# Fitting a minibinder to a mixed surface on an HD domain protein

A surface that mixes nonpolar and charged groups poses a chemical problem: a binder must cover the former without stripping water from the latter and leaving them unpaired. The site studied here, on an HD domain-containing protein from Fibrobacteraceae, set methionine, cysteine and alanine among acidic and basic side chains. All structures and outcomes below came from computation, and no binding was measured.

Target sequence, possibly one domain of the protein: MLSFADAYKIAANVHNGQQDKAGEPYIDFLQNVADYLKNKGETEEVQTLAILQDLTTGATKKTADEIVALGVPAETVDLIEKMTYHKNQSWIDEYSCKLMAQGVPAEEATYESREKDFVRFVETLKENPVAAKAKSAILNVLLEEKYIRRQERRELKTQFRLKKYKAAIEALGV

Starting 70-residue binder: SAEEFEARFERLVEKTAAFGLGRDKGASDATLDRLRREIEEILDANNAVRARAEDVRRFVDIRVTGDADD

Co-folded model of the target and the binder:
């Protein structure tokens, strides 16, 4: 089993030079997510998954094989990939079409459809409590005032992003 | 009618997706201009779609700009 300390070292190296929404090192954001989980009494296993969960995002520019080579177990990399959201654009477009046909304005139809697709995605995680808890934690931390830029708070895009996170947290139920 | 709007709007969505993909993959200006013209032809030809032309163009604009998902 990969320890939290070893996982942190891998994540810090991979995310080196990346910034969070607050403009701070991305690894510090992931540590805040792990701390959120620790403060809720969650296990080291959940905290470890939380620190590793963004290793396969497009921002890292690393393949799954490269991450295994860094010392992350293959089964953990598989789980991280399942936890990585890949929007279903055709589904989103179809749902938007139906909403607009009902009279919903284009912007609202688009953002509502993106929310529904994301909720469908997080519901696939519910069968794995460790993954569900890690994903819920990162979404909860992203709702903190620190991670919401002051000048963007009133933008429709931002309001729908926060609504999406809240809906996903509710769907995860943890 | 809502059924007529949905059917013609679905075709518009397909062309808009093709435009977005072409832009992401570095398609030529001529290719992108052709796709844009096809989108406008659908808008012009469909009375139900035309009645909401500004809103439909807003959808196309949001989709084409590649607005990042956070």
């Amino acid at each position: 089993m990969l320890s939290f300390a070893d996982a942190y070292k891998i994540a810090a190296n991979v995310h080196n030079g990346q910034q969070d929404k607050a403009g701070e090192p991305y690894i510090d954001f992931l540590q805040n997510v792990a701390d959120y989980l620790k403060n809720k009494g969650e296990t080291e296993e959940v905290q470890t998954l939380a620190i590793l969960q963004d290793l396969t995002t497009g921002a890292t520019k690393k393949t799954a094989d490269e991450i295994v080579a860094l010392g992350v177990p293959a089964e953990t990399v598989d789980l991280i990939e399942k936890m990585t959201y890949h929007k279903n654009q055709s589904w989103i477009d179809e749902y938007s079409c139906k909403l607009m046909a009902q009279g919903v304005p284009a912007e609202e139809a688009t953002y509502e459809s993106r929310e529904k697709d994301f909720v469908r995605f997080v519901e696939t995680l519910k069968e794995n409590p460790v993954a569900a808890k890690a994903k819920s934690a990162i979404l909860n931390v992203l709702l903190e005032e620190k991670y919401i830029r002051r000048q963007e708070r009133r933008e429709l895009k931002t309001q729908f992003r926060l609504k999406k996170y809240k809906a996903a947290i509710e769907a995860l139920g943890v | 009618s809502a059924e007529e709007f949905e059917a013609r709007f679905e075709r518009l969505v397909e062309k808009t997706a093709a435009f977005g993909l072409g832009r992401d993959k570095g398609a030529s200006d001529a290719t992108l201009d052709r796709l844009r013209r096809e989108i406008e032809e659908i808008l012009d030809a469909n009375n139900a779609v035309r009645a909401r032309a500004e809103d439909v163009r807003r959808f196309v604009d949001i989709r084409v700009t590649g607005d990042a998902d956070d």

Each variant was made by editing the running best binder, initially this one, and was compared with it.

## 1. Position 9

The first variant put aspartate in place of Phe9, a helix 1 residue that rested on target Cys97 and Met100. This was computed to be strongly unfavorable, and no reliable pose emerged. A carboxylate probably paid dearly for shedding water beside these sulfur-containing side chains.

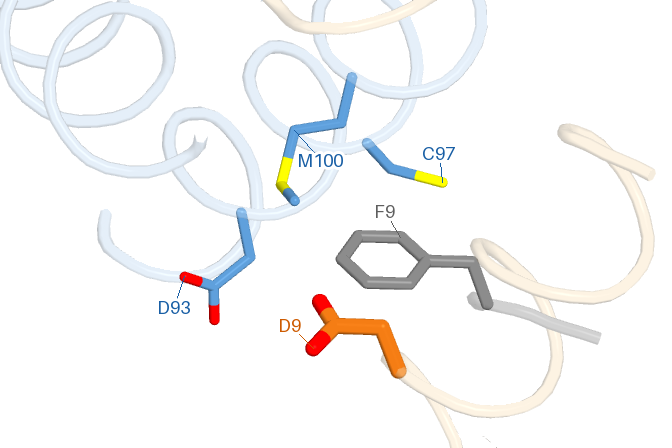
Aspartate in place of Phe9, overlaid on the earlier pose near target Asp93, Cys97 and Met100, with the old side chain gray, the new orange and target residues blue. Here and below, any dashes link polar atoms that lie close in one sampled model; the text counts only contacts that most of the models share.

## 2. Positions 67 and 69

The binder's tail loop received glutamate in place of Asp67 and glycine in place of Asp69. Asp67 had formed a salt bridge with target Arg114, while Asp69 grazed target Tyr85 and Lys164. The pair was computed to be unfavorable. The binder's placement was uncertain, so contacts offered no explanation, though glycine may have loosened the tail.

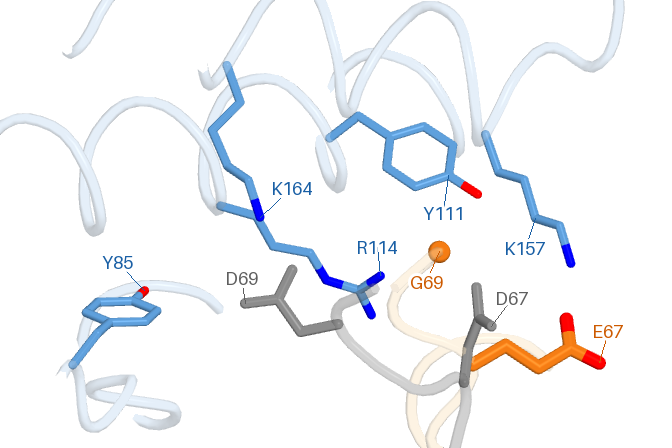
Glutamate in place of Asp67 and glycine in place of Asp69, with target Tyr85, Arg114 and Lys164.

## 3. Positions 5 and 6

Helix 1 took aspartate in place of Phe5, which lay against target Ala101, and isoleucine in place of Glu6, which skimmed target Cys97, Lys98 and Ala101. The computed effect was unfavorable, with no dependable pose. Exchanging a ring for a charge may have cost nonpolar contact, but neither edit was tested alone.

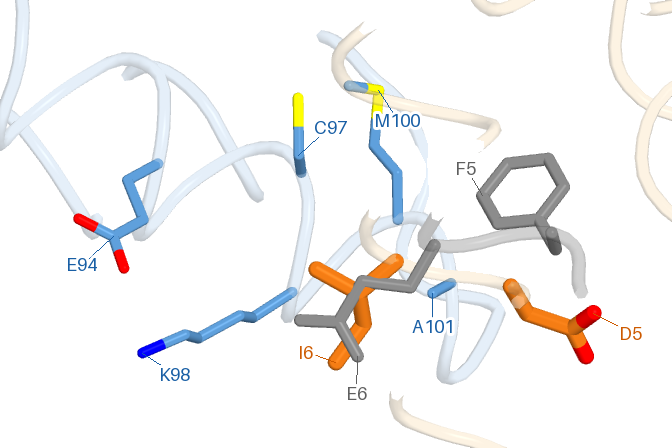
Aspartate in place of Phe5 and isoleucine in place of Glu6, with target Cys97, Lys98 and Ala101.

## 4. Positions 55 and 70

Leucine in place of Asp55 came with glutamine in place of Asp70. From helix 3, Asp55 had nestled against target Pro105 and Ala106, hydrogen bonding to the latter's backbone; the terminal Asp70 paired with target Arg161 and Lys164. The variant was computed to be highly unfavorable and could not be placed reliably. Leucine's inability to form that hydrogen bond and glutamine's lack of charge were both plausible causes.

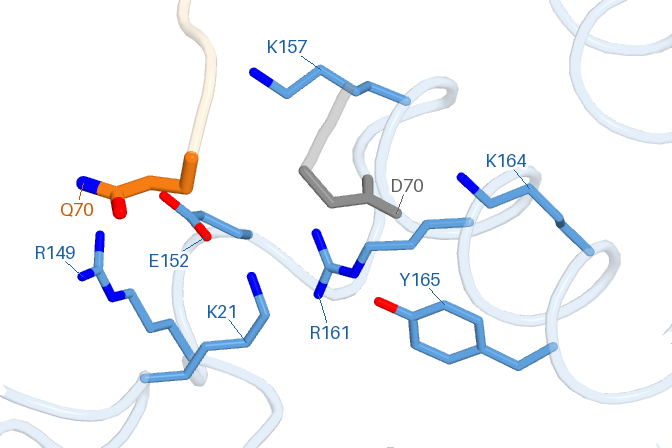
Glutamine in place of Asp70, overlaid on the earlier pose near target Arg161 and Lys164.

## 5. Positions 10 and 62

Next came lysine in place of Glu10, which brushed target Cys97 from helix 1, and leucine in place of Ile62, which leaned on target Glu107 and Thr110 from helix 3. Computed to be strongly favorable, this variant became the running best.

Leu62 kept those contacts and added a backbone hydrogen bond to target Arg114, while Lys10 still only brushed Cys97. Binder Arg63 settled against target Asp93, and binder Asp70 lost target Arg161. Leucine's different branching may have seated the helix better, or lysine may have suited nearby target acids; the effects could not be separated.

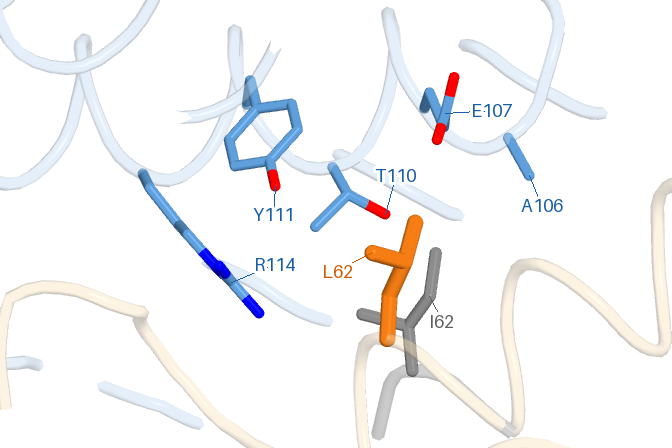
Leucine in place of Ile62, with target Glu107, Thr110 and Arg114.

## 6. Position 17

This variant had leucine in place of Ala17, a helix 1 residue without lasting target contact. The edit was computed to be favorable and was carried forward.

Leu17 only just reached target Asp93, but other contacts shifted. Binder Phe9 gained target Ala101, binder Val13 moved from target Asp93 to Cys97, and binder Phe59 met Asp93. Binder Phe5 and Arg52 lost target Met100 and Val104, respectively. The larger side chain perhaps helped by resettling the helices.

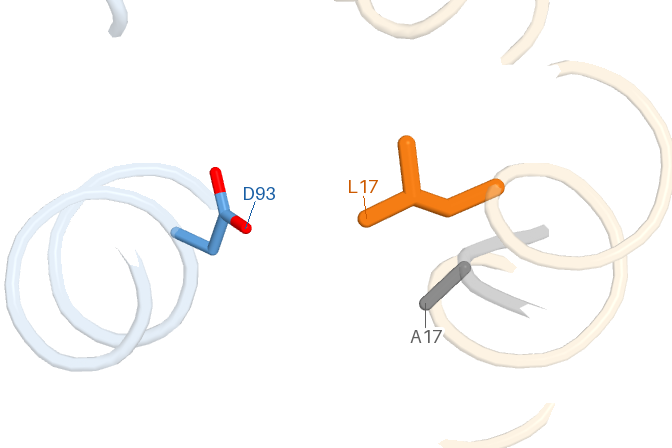
Leucine in place of Ala17 near target Asp93, with the old binder overlaid on the new pose.

## 7. Positions 5, 9, 52 and 55

The edits were valine in place of Phe5, tryptophan in place of Phe9, and isoleucine in place of both Arg52 and Asp55. Together the rings had covered target Cys97, Met100 and Ala101, while the charged helix 3 residues bonded to the target backbone at Met100, Ala101 and Ala106. The combination was computed to be very unfavorable, leaving the pose unresolved. Isoleucine side chains cannot hydrogen bond, a likely cost alongside any disturbed ring packing.

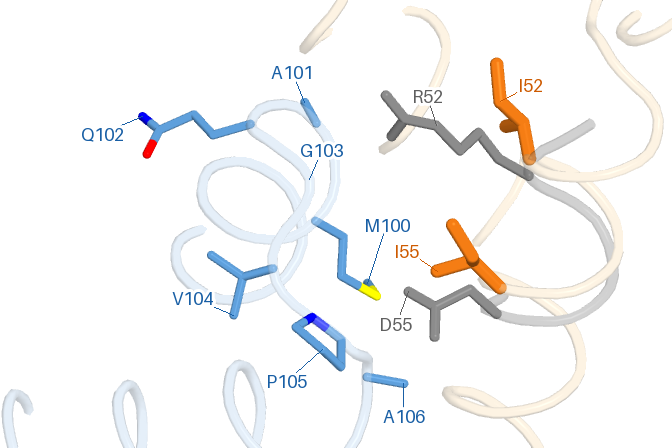
Isoleucine in place of both Arg52 and Asp55, with target Met100 through Ala106.

## 8. Positions 13, 55, 59 and 63

This variant combined tryptophan in place of Val13, isoleucine in place of Asp55, histidine in place of Phe59 and lysine in place of Arg63. On the target, Val13 had touched Cys97; Asp55, Pro105 and Ala106; Phe59, Asp93, Ser96 and Met100; and Arg63, Gln89 and Asp93. The computed outcome was strongly unfavorable. No trustworthy pose was available to explain it, although removal of Asp55 was again a suspect.

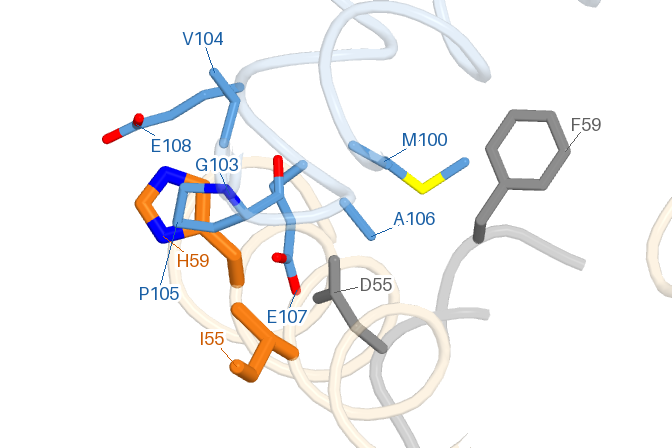
Histidine in place of Phe59 and isoleucine in place of Asp55, overlaid on the earlier pose near target Met100, Pro105 and Ala106.

## 9. Position 47

Proline in place of Asn47 altered a helix 3 position with no persistent target contact. The edit was computed to be about neutral and was not kept. Pro47 also stayed clear of the target. Proline often breaks helices, but was perhaps tolerated this early in one.

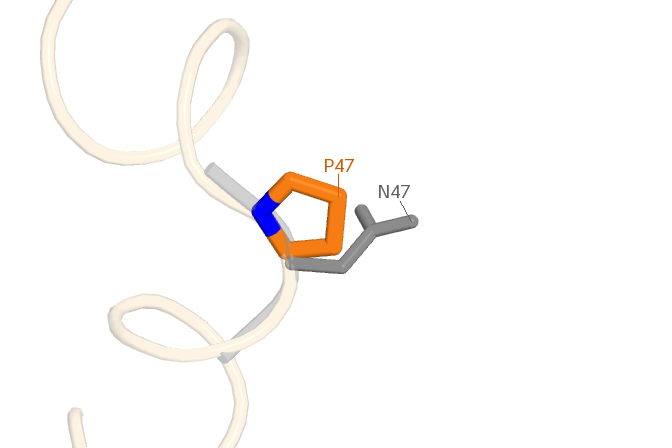
Proline in place of Asn47, with no target residue close enough to draw.

## 10. Position 25

Glutamate in place of Lys25 reversed a helix 1 charge away from the interface. The prediction was essentially unchanged, and the running best stood. Glu25 found no target partner either, suggesting that charge mattered little here.

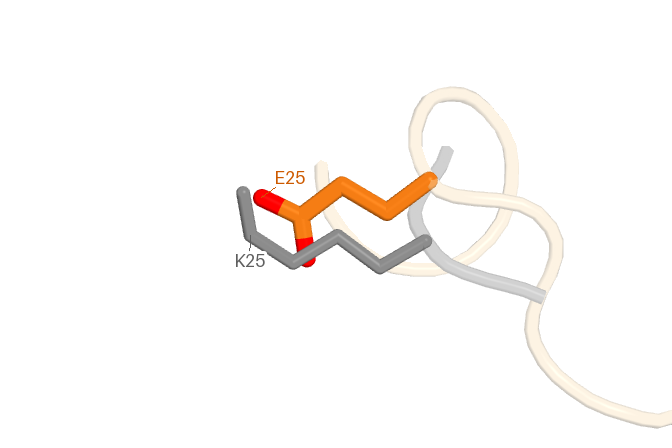
Glutamate in place of Lys25, with no target residue nearby.

## 11. Positions 66 and 67

The tail took aspartate in place of Gly66, which had no stable contact, and tryptophan in place of Asp67, which by now only grazed target Lys87. The pair was computed to make little difference and was set aside.

Nevertheless, Asp66 formed salt bridges with target Lys87 and Arg114, and Trp67 lay on target Tyr111 with a backbone hydrogen bond to target Lys157. Binder Phe59 lost target Asp93. The cost of ordering and dehydrating a flexible tail may have offset the gains.

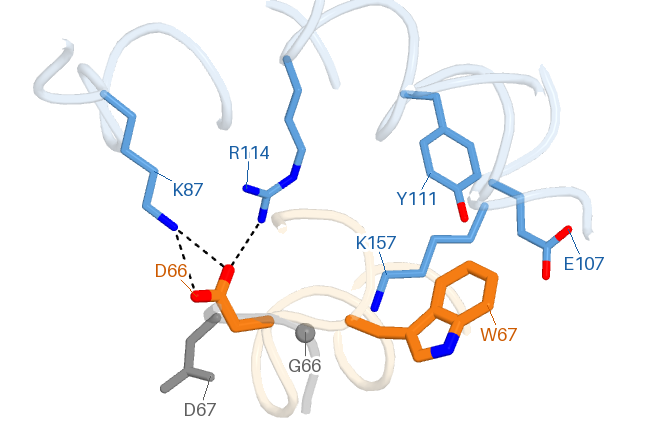
Aspartate in place of Gly66 and tryptophan in place of Asp67 near target Lys87, Tyr111 and Arg114, with the old binder overlaid on the new pose.

## 12. Positions 9, 24, 47 and 67

Valine in place of Phe9 came with arginine in place of Asp24, proline in place of Asn47 and alanine in place of Asp67. Phe9 had covered target Cys97, Met100 and Ala101, Asp67 had grazed target Lys87, and the others lacked steady contacts. The set was computed to be favorable and became the running best.

Val9 retained only Ala101, Ala67 skimmed target Tyr111 and Lys157, and Arg24 and Pro47 stayed off the interface. Binder Glu6 gained target Ala101 and Gln102, and binder Val13 gained target Met100, while binder Phe5 and Phe59 lost target Ala101 and Asp93, respectively. A smaller nonpolar residue may have let its neighbors approach, though no single edit could be credited.

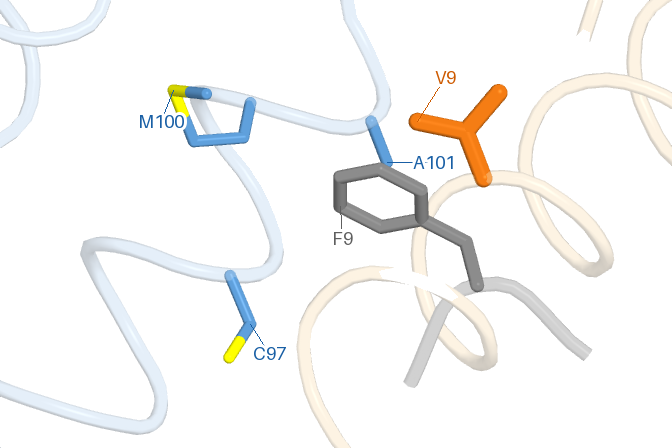
Valine in place of Phe9, with target Cys97, Met100 and Ala101.

## 13. Positions 6, 52, 56 and 67

Here the edits were valine in place of Glu6, leucine in place of Arg52, methionine in place of Val56 and tryptophan in place of Ala67. Glu6 had rested on target Ala101 and Gln102, and Arg52 had bonded to the backbone of target Met100 while touching Gly103. Val56 had brushed target Met100, and Ala67 target Tyr111 and Lys157. The result was computed to be markedly unfavorable.

Val6 met target Lys98, Leu52 and Met56 made only glancing contacts, and Trp67 spread over target Glu107, Tyr111 and Lys157. That packing apparently could not repay losses that included Arg52's hydrogen bond.

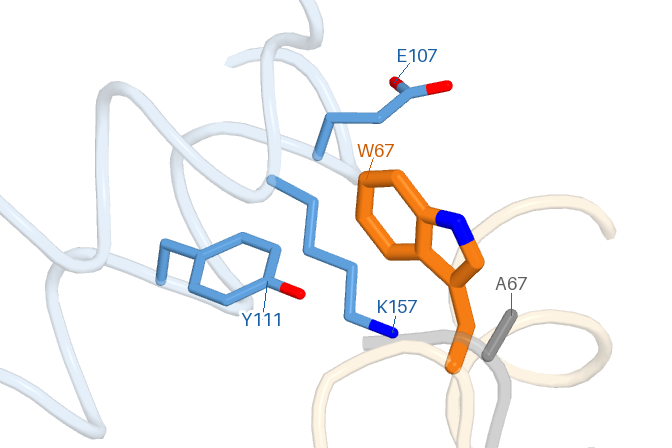
Tryptophan in place of Ala67, with target Glu107, Tyr111 and Lys157.

## 14. Positions 58 and 59

Helix 3 received glutamate in place of Arg58 and histidine in place of Phe59. Arg58 had touched target Ala106 and paired with Glu107, while Phe59 sat against target Ser96, Met100 and Ala106. Together the edits were computed to be strongly unfavorable.

Glu58 kept Ala106 but brought negative charge close to Glu107. His59 kept Met100 and hydrogen bonded to target Thr110. Charge repulsion and reduced nonpolar packing could each have contributed.

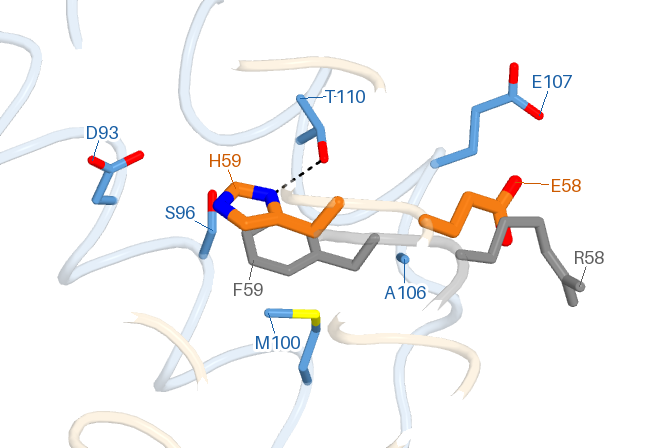
Glutamate in place of Arg58 and histidine in place of Phe59, with target Met100, Ala106, Glu107 and Thr110.

## 15. Positions 10, 55, 58 and 68

This variant carried tryptophan in place of Lys10, glutamate in place of Asp55, methionine in place of Arg58 and glutamine in place of Ala68. In the running best, Lys10 paired with target Glu94 and Arg58 with target Glu107; Asp55 bonded to target Ala106, and Ala68 lay against target Tyr111 and Arg114. The computed effect was unfavorable.

Glu55 preserved the backbone bond, Trp10 covered target Asp93, Glu94 and Cys97, and Gln68 contacted target Thr110, Tyr111 and Arg114. Met58 scarcely reached Ala106. The lost salt bridges offered a likely explanation.

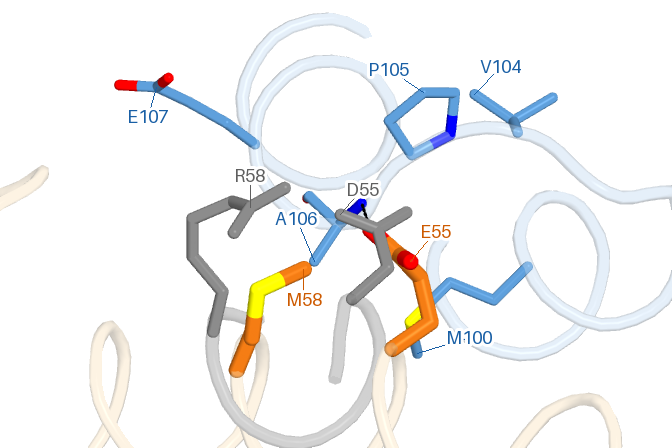
Glutamate in place of Asp55 and methionine in place of Arg58, with target Pro105, Ala106 and Glu107.

## 16. Positions 10 and 63

Aspartate in place of Lys10 and threonine in place of Arg63 changed the salt-bridge partners of target Glu94 and Asp93, respectively. This was computed to be unfavorable. Asp10 touched only target Ala101, and the short Thr63 hardly reached Asp93, suggesting that this acidic patch preferred long, positive side chains.

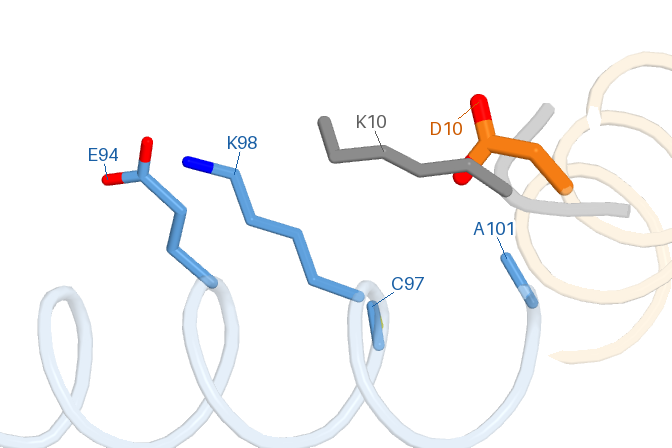
Aspartate in place of Lys10, with target Glu94, Cys97 and Ala101.

## 17. Position 68

Phenylalanine in place of Ala68 enlarged a tail residue tucked against target Tyr111 and Arg114. The edit was computed to be unfavorable, even though the ring kept both contacts and added target Thr110. Among shifts farther away, binder Glu6 lost target Gln102 and binder Val13 lost target Met100, so the bulk may have nudged the whole binder.

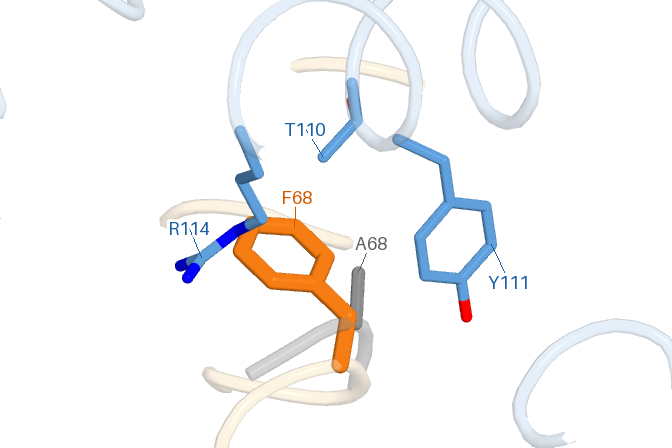
Phenylalanine in place of Ala68, with target Thr110, Tyr111 and Arg114.

## 18. Positions 6, 59, 68 and 69

Asparagine in place of Glu6 joined methionine in place of Phe59, phenylalanine in place of Ala68 and glutamate in place of Asp69. On the target, Glu6 had touched Ala101 and Gln102; Phe59, Ser96, Met100 and Ala106; and Ala68, Tyr111 and Arg114. Asp69 had formed salt bridges with target Lys87 and Arg114. The variant was computed to be highly unfavorable and gave no credible pose. Phe68 had been detrimental alone, and the other edits may have compounded its effect.

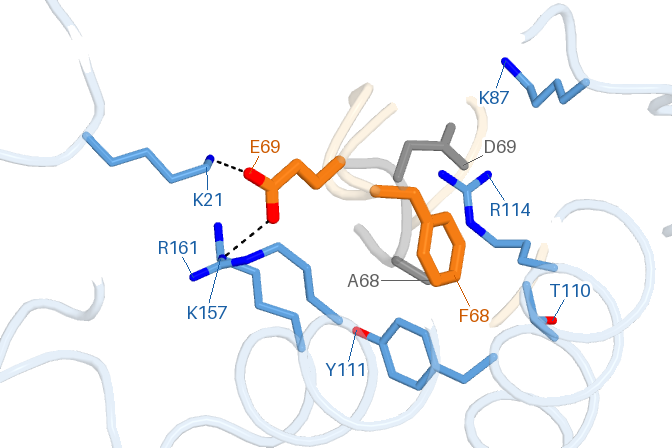
Phenylalanine in place of Ala68 and glutamate in place of Asp69, with target Lys87, Tyr111 and Arg114.

## The resulting design and the target's preferences

Variant 12 was the overall best, computed to be far more favorable than the start. It carried the edits Val9, Lys10, Leu17, Arg24, Pro47, Leu62 and Ala67.

Its sequence: SAEEFEARVKRLVEKTLAFGLGRRKGASDATLDRLRREIEEILDANPAVRARAEDVRRFVDLRVTGAADD

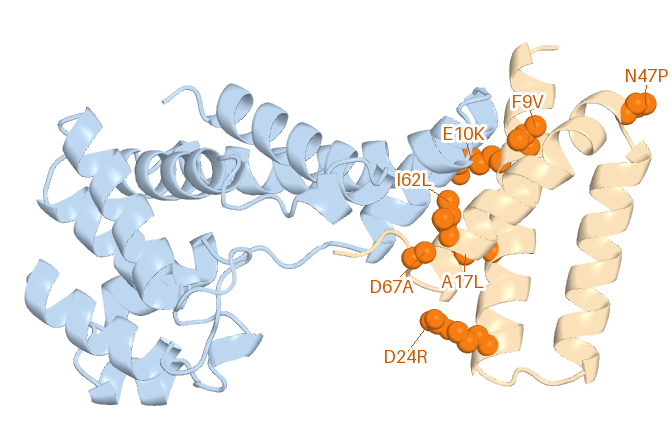
The final complex, with the target pale blue, the binder pale orange and side chains that differ from the start as orange spheres.

The predictions favored a nonpolar center, with binder Val9, Val13 and Phe59 covering target Cys97, Met100, Ala101 and Ala106, flanked by leucines at binder positions 17 and 62. Beside it they favored side chains able to hydrogen bond to the target backbone, as binder Arg52 and Asp55 did.

Around that center, the preferred design matched charges. Binder Lys10, Arg58 and Arg63 faced target Glu94, Glu107 and Asp93, while binder Asp69 and Asp70 met target Lys87, Arg114 and Lys164. Most of these preferences were inferred from grouped edits.

The clearest things to avoid were aspartate at binder position 9 and a bulky ring at 68. The predictions also disfavored variants that made position 52 or 55 nonpolar or removed the positive charges facing target acids, and extra tail contacts alone did not improve predicted binding.